Researcher: The target is a MerR family transcriptional regulator from Limisphaerales, possibly just one domain of it.

Target sequence: MTQSPCDSPLVALDGYEPGPELLHSIEAAARMTHVPRRLIALYCRHGLVAPVMDPEAGGWFFNDDGIRALRRIEHLRLMCGMNFTAIRLVLELLDEVERLQRELRFLRRR

Starting minibinder: MSQFEKLKLFFKYILKYYTLRFYEETGDPELVAEFATLFVKKAKEKMKKVKKKEEEEDEEEEEED

This is the structural model for those sequences.
Amino acid sequence: MTQSPCDSPLVALDGYEPGPELLHSIEAAARMTHVPRRLIALYCRHGLVAPVMDPEAGGWFFNDDGIRALRRIEHLRLMCGMNFTAIRLVLELLDEVERLQRELRFLRRR
Amino acid sequence: MSQFEKLKLFFKYILKYYTLRFYEETGDPELVAEFATLFVKKAKEKMKKVKKKEEEEDEEEEEED
């Protein structure tokens, strides 16, 4: 029944104006995080951060979650000495926390 | 310290920190317990996969002698 990608989890607020999703280019992300562009691209290729594809431009862009992930990756790599396999797992665990808590909040709200 | 040992330490930190924060947010010990149970189960599955990959890479290197 929920086959349509148009079914938003924020289902019902007709007339609700969603906040703008700010997308940053890879160059902007590099300036914001102080991570070189080449390294950002490497992180994307290794699956450590998922860029947002701009349907009009077809390039890699980063929302605020992406910027936060880039900063986190760099910290884990430089300050904790983790390799990419370990970093990927830490990022996955953090994503799982957010997913589980969001789901449990929703179920409790009923 | 090995990569897996670093992961185990971070897993414990993540579990303790977010369990406490979720309890501060919700005030609901049963909800927090359910979060912890589900998170531990998923995390152990993922960490087991990482340990297997590390062991498989060692075996492949030994076989290429």

Modeller: Every structure and binding outcome here is computed by prediction rather than measured.

Researcher: What do K6Y, L7F and Y18F, all in the binder's first helix, do to the starting design?

Modeller: They are predicted to be severely damaging, so the start remains the incumbent, our best design so far. Binder K6 hydrogen-bonds to the backbone of target C80 and G81, whereas tyrosine only rests against C80. The bulkier F7 shifts from target A86 toward V90 and L93, and F18 keeps the tyrosine's contacts. The lost hydrogen bonds are a plausible cause, though the substitutions are not separated.

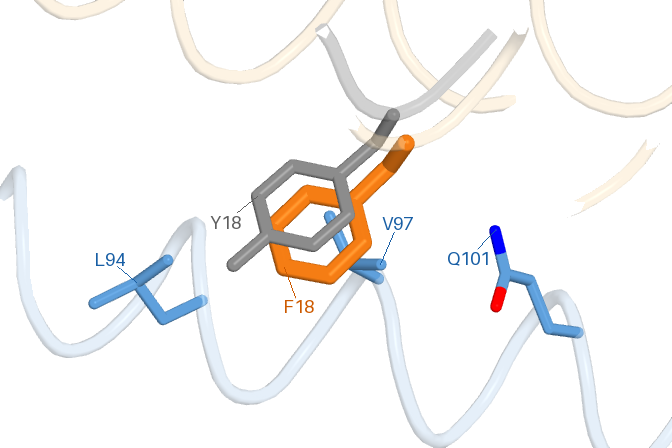
Y18F beside target L94, V97 and Q101, with the old side chain gray, the new one orange and target residues blue. Dashes in these pictures mark polar contacts in a single prediction; a bond that most other predictions lack is treated as absent in the text.

Researcher: And Y18D, with L38I and F39L in the second helix?

Modeller: The modelled interaction gets much weaker. Binder F39 spans target L93, E96, V97 and L100, but leucine reaches only L93 and V97. D18 gives up target L94 and Q101, while I38 still meets L100. Thinner cover of this largely hydrophobic surface may be responsible.

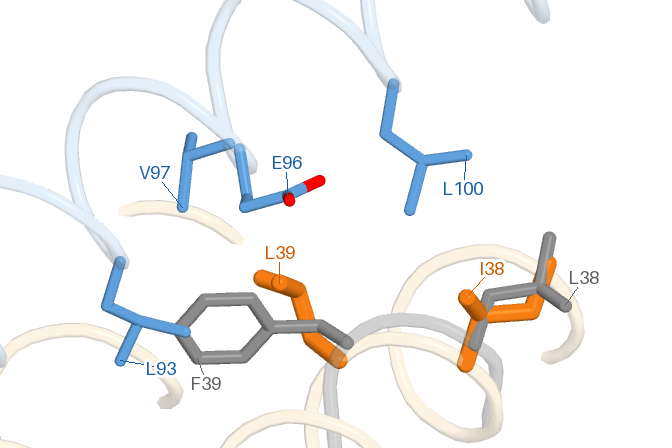
F39L and L38I near target L93, E96, V97 and L100, with the old binder laid onto the new pose.

Researcher: What about Y18E alone?

Modeller: It is predicted to be neutral, and the incumbent stays. Glutamate keeps target V97 but loses L94 and the backbone hydrogen bond to Q101. Since D18 loses the same contacts, this points suspicion in the previous design toward the second helix.

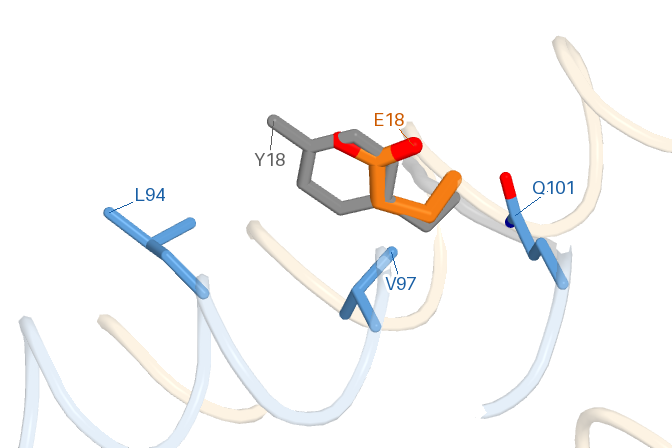
Y18E with target L94, V97 and Q101.

Researcher: How do F22M, T26I and F35L fare?

Modeller: They are expected to reduce affinity sharply. In the incumbent, binder F22 lies against target Q101, L104 and R105, F35 covers V97, L100 and Q101, and T26 makes a backbone hydrogen bond to R108. The variant cannot be placed reliably, so its contacts offer no explanation.

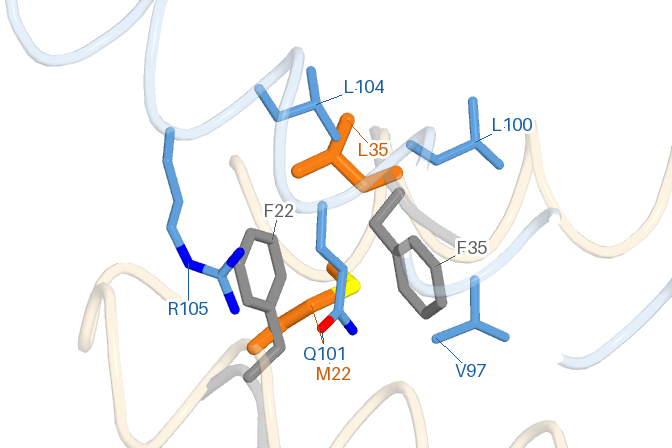
F35L and F22M near target V97, L100, Q101, L104 and R105, with the variant laid onto the earlier design's pose.

Researcher: What happens with E54L, far along the second helix?

Modeller: This is predicted to be advantageous, and it becomes the incumbent. The glutamate has no lasting partner, while leucine settles against target T85 and A86. Their methyl groups suit a nonpolar neighbour, which probably extends the buried surface. Binder F10, Y13 and Y17 also gain contact with target C6, D7 and V11, respectively.

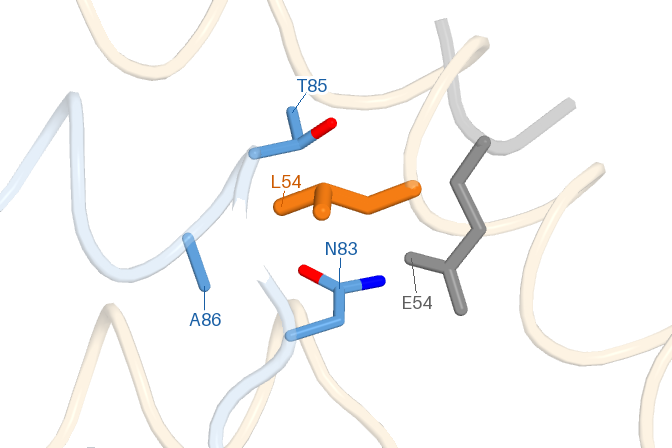
E54L beside target N83, T85 and A86, with the old binder laid onto the new pose.

Researcher: Building on L54, what of E25R, V50F and, in the connecting loop, D28L?

Modeller: The combination is predicted to be strongly deleterious. Binder E25 and D28 form salt bridges with target R105 and R108. Now R25 brings a positive charge up to R105, and L28 only grazes R108. F50 keeps target L89 and adds T85. Spoiled charge pairing is the likeliest explanation, though the larger ring could contribute.

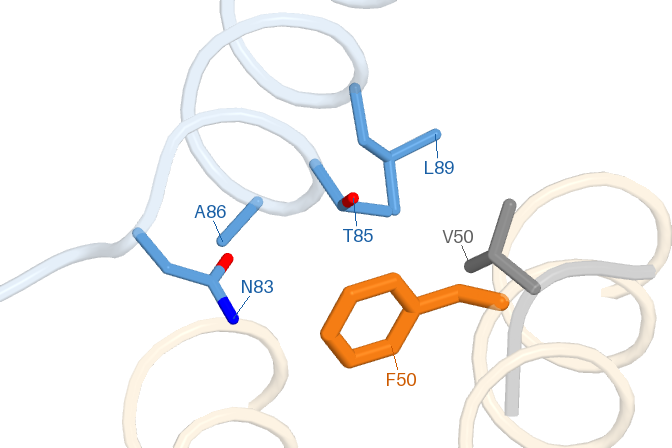
V50F with target N83, T85, A86 and L89.

Researcher: How about F10M and Y13F in the first helix, plus E34L in the second?

Modeller: The modelled interaction gets stronger, and all three join L54 in the new incumbent. Binder M10 keeps the ring's contacts with target L10, L76, M82 and V90, while releasing C6, P9 and C80. F13 adds target Q3 and V11 to D7, and L34 meets L104 as glutamate did. Flexible methionine may fit the hydrophobic patch better, and leucine is a natural partner for L104, but the credit belongs to the set.

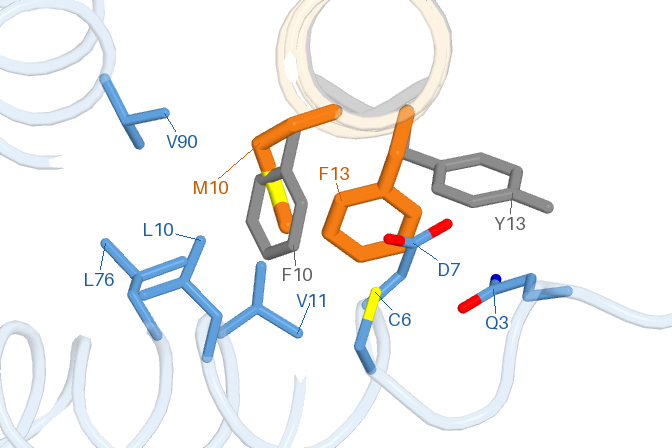
F10M and Y13F among target Q3, C6, D7, L10, V11, L76 and V90.

Researcher: What do Y17V, F35N and F39S do to that design?

Modeller: They are expected to reduce affinity, so they are dropped. Binder V17 no longer reaches target V11. N35 exchanges V97 and L100 for L104 and a hydrogen bond to Q101, and S39 merely brushes V97 and L100. Small polar side chains presumably leave the target's hydrophobic stripe poorly covered.

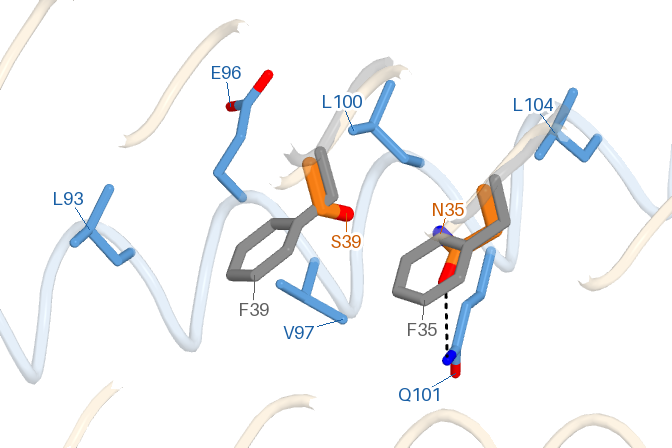
F35N and F39S facing target L93, E96, V97, L100, Q101 and L104.

Researcher: And V50L by itself?

Modeller: It is predicted to be tolerated, without displacing the incumbent. Leucine keeps target L89 and adds T85, as phenylalanine did. An extra contact need not bring a gain.

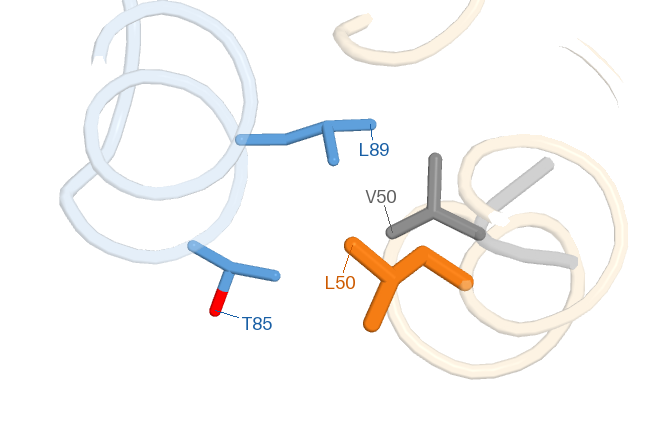
V50L beside target T85 and L89.

Researcher: What about K16S in the first helix, with L31R and F35L in the second?

Modeller: Predicted affinity is about unchanged, so the incumbent stands. Binder position 16 stays clear of the target. R31 trades leucine's nonpolar contact with target L104 and R108 for hydrogen bonds to the backbone of L104, R105 and L107. L35 shifts from V97 toward L104. Its acceptance here suggests that F35L alone does not explain the earlier loss with F22M and T26I.

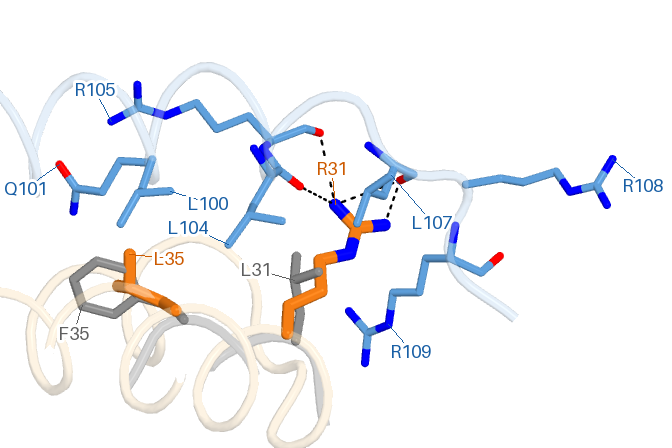
F35L and L31R near target L100, Q101, L104, R105, L107, R108 and R109.

Researcher: How does the binder respond to Q3Y, F22G and L54S?

Modeller: The modelled interaction gets far weaker, and no trustworthy arrangement emerges. In the incumbent, binder Q3 hydrogen-bonds to the backbone of target G81 and N83, F22 covers Q101, L104 and R105, and L54 meets T85 and A86. Both ends of the interface are altered at once, so the blame cannot be divided.

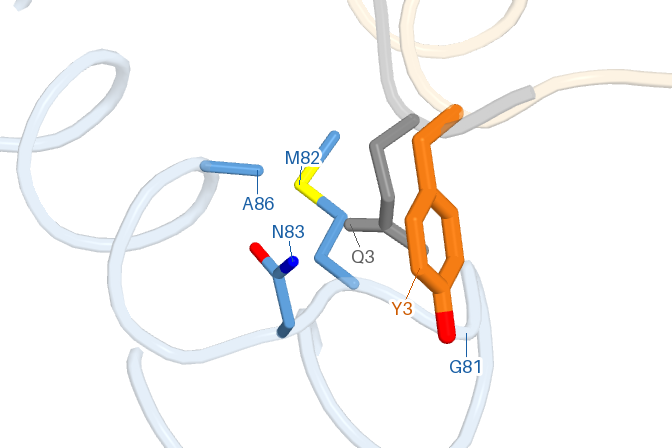
Q3Y with target G81, M82, N83 and A86.

Researcher: What of E25Q, F35A and E57Q?

Modeller: Together they are predicted to be neutral and are not kept. Binder Q25 replaces the salt bridge to target R105 with a hydrogen bond, and Q57 preserves glutamate's hydrogen bonds to N83 and T85. A35 has only glancing contact with L100 and L104. The ring at 35 thus looks dispensable, which makes F39S or Y17V likelier culprits in the design containing F35N.

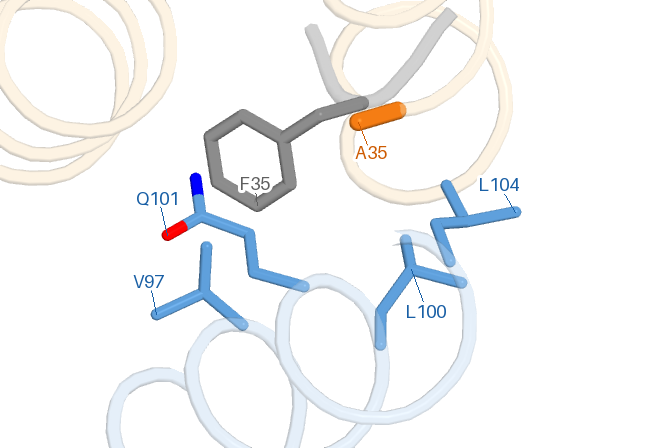
F35A facing target V97, L100, Q101 and L104.

Researcher: And K42N, midway along the second helix?

Modeller: The modelled interaction holds about level, leaving the incumbent in place. Lysine lies against target E96, whereas asparagine hydrogen-bonds to it. Binder K46 also loses its salt bridge with target E92, so these polar exchanges may cancel or simply matter little.

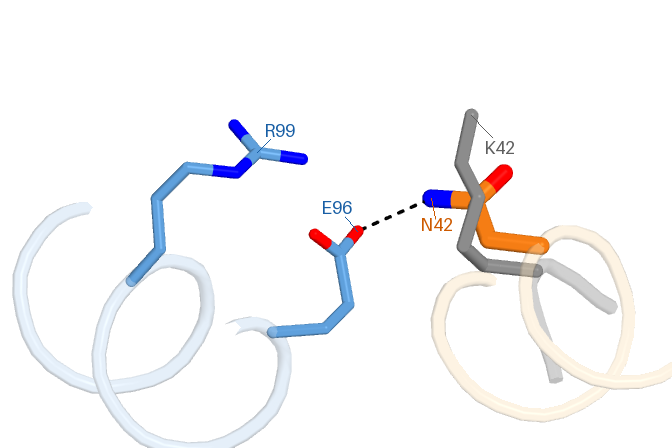
K42N near target E96 and R99.

Researcher: What do L7G, L9N and F22W do in the first helix?

Modeller: They are predicted to be tolerated, with no gain to carry forward. Binder G7 loses most of leucine's contact with target L89, and position 9 has no partner either way. W22 leaves R105 but keeps Q101 and L104, reaches V97 and L100, and hydrogen-bonds to Q101. A large aromatic may suit this site, since the designs with methionine or glycine here both fare badly.

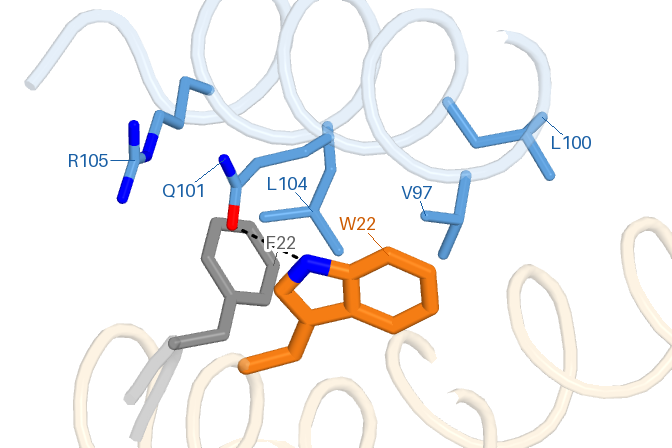
F22W among target V97, L100, Q101, L104 and R105.

Researcher: How about L7I, K16A and R21D, in the same helix?

Modeller: This set is predicted to be deleterious and is discarded. Binder I7 keeps target L89 and adds A86, while positions 16 and 21 have no persistent partner before or after. The contacts do not explain the decline.

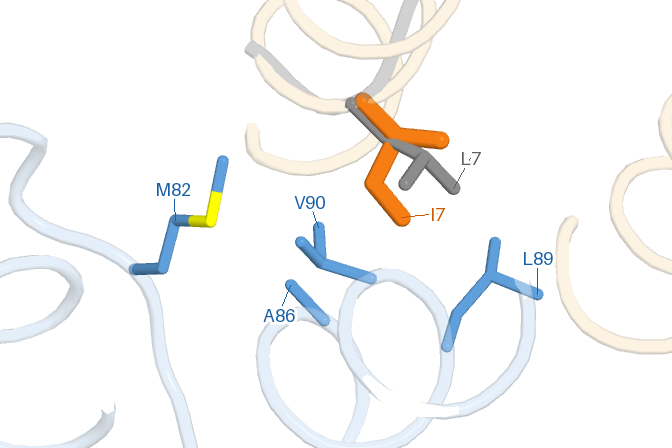
L7I with target M82, A86, L89 and V90.

Researcher: What happens with Q3N, F13M and F35L?

Modeller: Affinity is expected to stay much the same, and so does the incumbent. The shorter binder N3 keeps the hydrogen bond to the backbone of target N83 but loses G81. M13 retains target D7, swapping Q3 and V11 for C6, and L35 again moves toward L104. Each retains part of the old role, which may suffice.

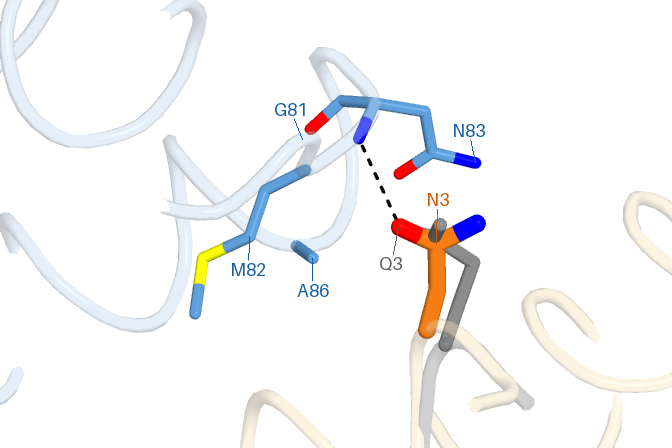
Q3N beside target G81, M82, N83 and A86.

Researcher: And L7V alone?

Modeller: It is predicted to be neutral, so leucine stays. Valine touches target A86 and L89 just as isoleucine does. That hints that the decline with L7I arises from K16A or R21D, although isoleucine is never tested alone.

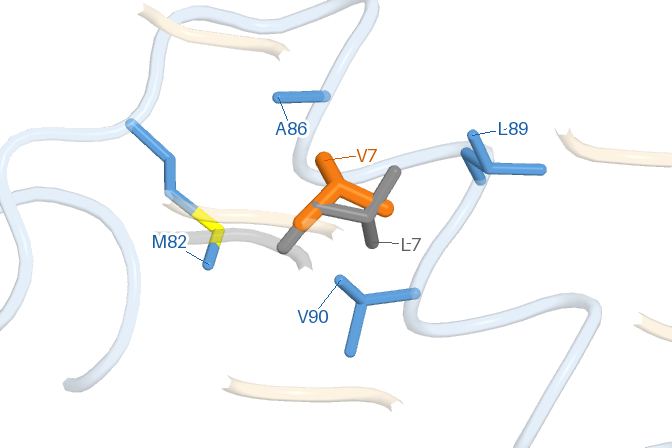
L7V with target M82, A86, L89 and V90.

Researcher: What about E61A, near the binder's C-terminus?

Modeller: The modelled interaction hardly changes, and the incumbent stays. Neither side chain engages the target, so this charge probably contributes little.

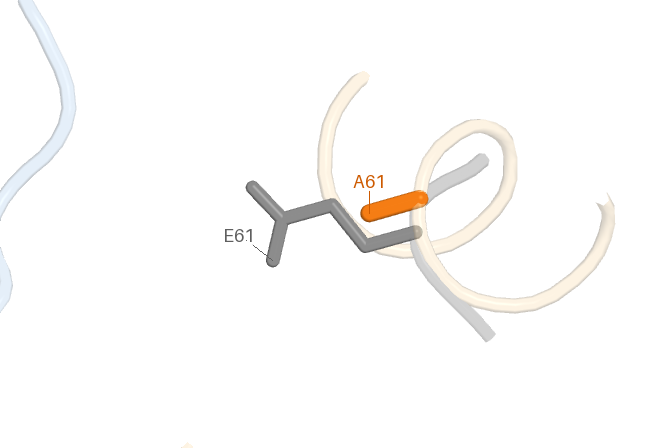
E61A, with no target residue close enough to be drawn.

Researcher: How do L9V, F35I and K42I fare?

Modeller: They are predicted to be tolerated, but are not adopted. Binder V9 stays out of the interface, I42 meets target E96 as lysine does, and I35 trades V97, L100 and Q101 for L104. Binder Y18 gains a hydrogen bond to target E98, as in other tolerated designs altered at 35, which may compensate.

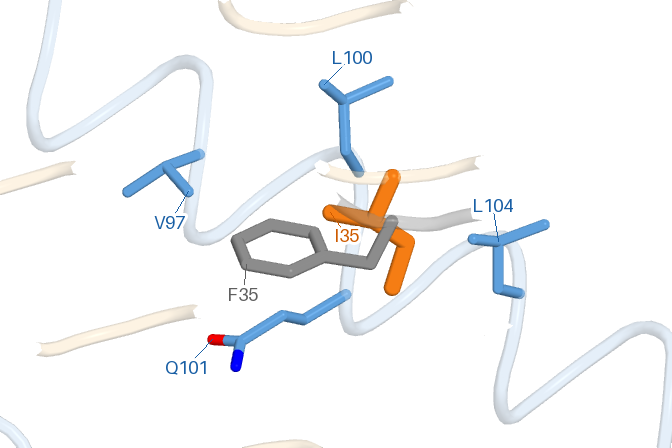
F35I facing target V97, L100, Q101 and L104.

Researcher: Which design is best overall?

Modeller: The one carrying E54L, F10M, Y13F and E34L. It is expected to enhance affinity greatly over the start, and its interface is predicted with confidence.

Final sequence: MSQFEKLKLMFKFILKYYTLRFYEETGDPELVALFATLFVKKAKEKMKKVKKKLEEEDEEEEEED

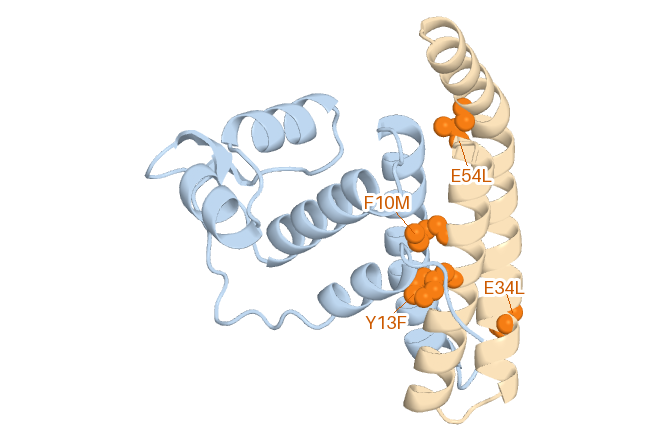
The whole final complex, with the target pale blue, the binder pale orange and side chains that differ from the start as orange spheres.

Researcher: What does this target want from a binder?

Modeller: The predictions favor two helices covering a long hydrophobic surface, with polar contacts at its ends. The clearest single lesson is leucine at binder 54, against target T85 and A86. Nonpolar M10, F13 and L34 are favored as a group, with M10 on the patch formed by target L10, L76, M82 and V90.

They also favor keeping a large aromatic at binder 22, beside target Q101 and L104, and phenylalanine at 39, across L93, V97 and L100. Binder 3 and 6 appear to suit hydrogen-bonding side chains such as glutamine and lysine, which reach the target backbone from C80 to N83. Binder 25 suits an acid or neutral amide facing target R105. These preferences are inferred from combined substitutions, so they are less certain.

Binder 7, 18, 35, 42 and 50 accept some variation, and 9 and 61 appear unimportant. The changes to avoid, on these predictions, are shrinking 22 or 39, putting bulky rings at 3 or 6, and swapping the acids near target R105 and R108 for positive or greasy side chains.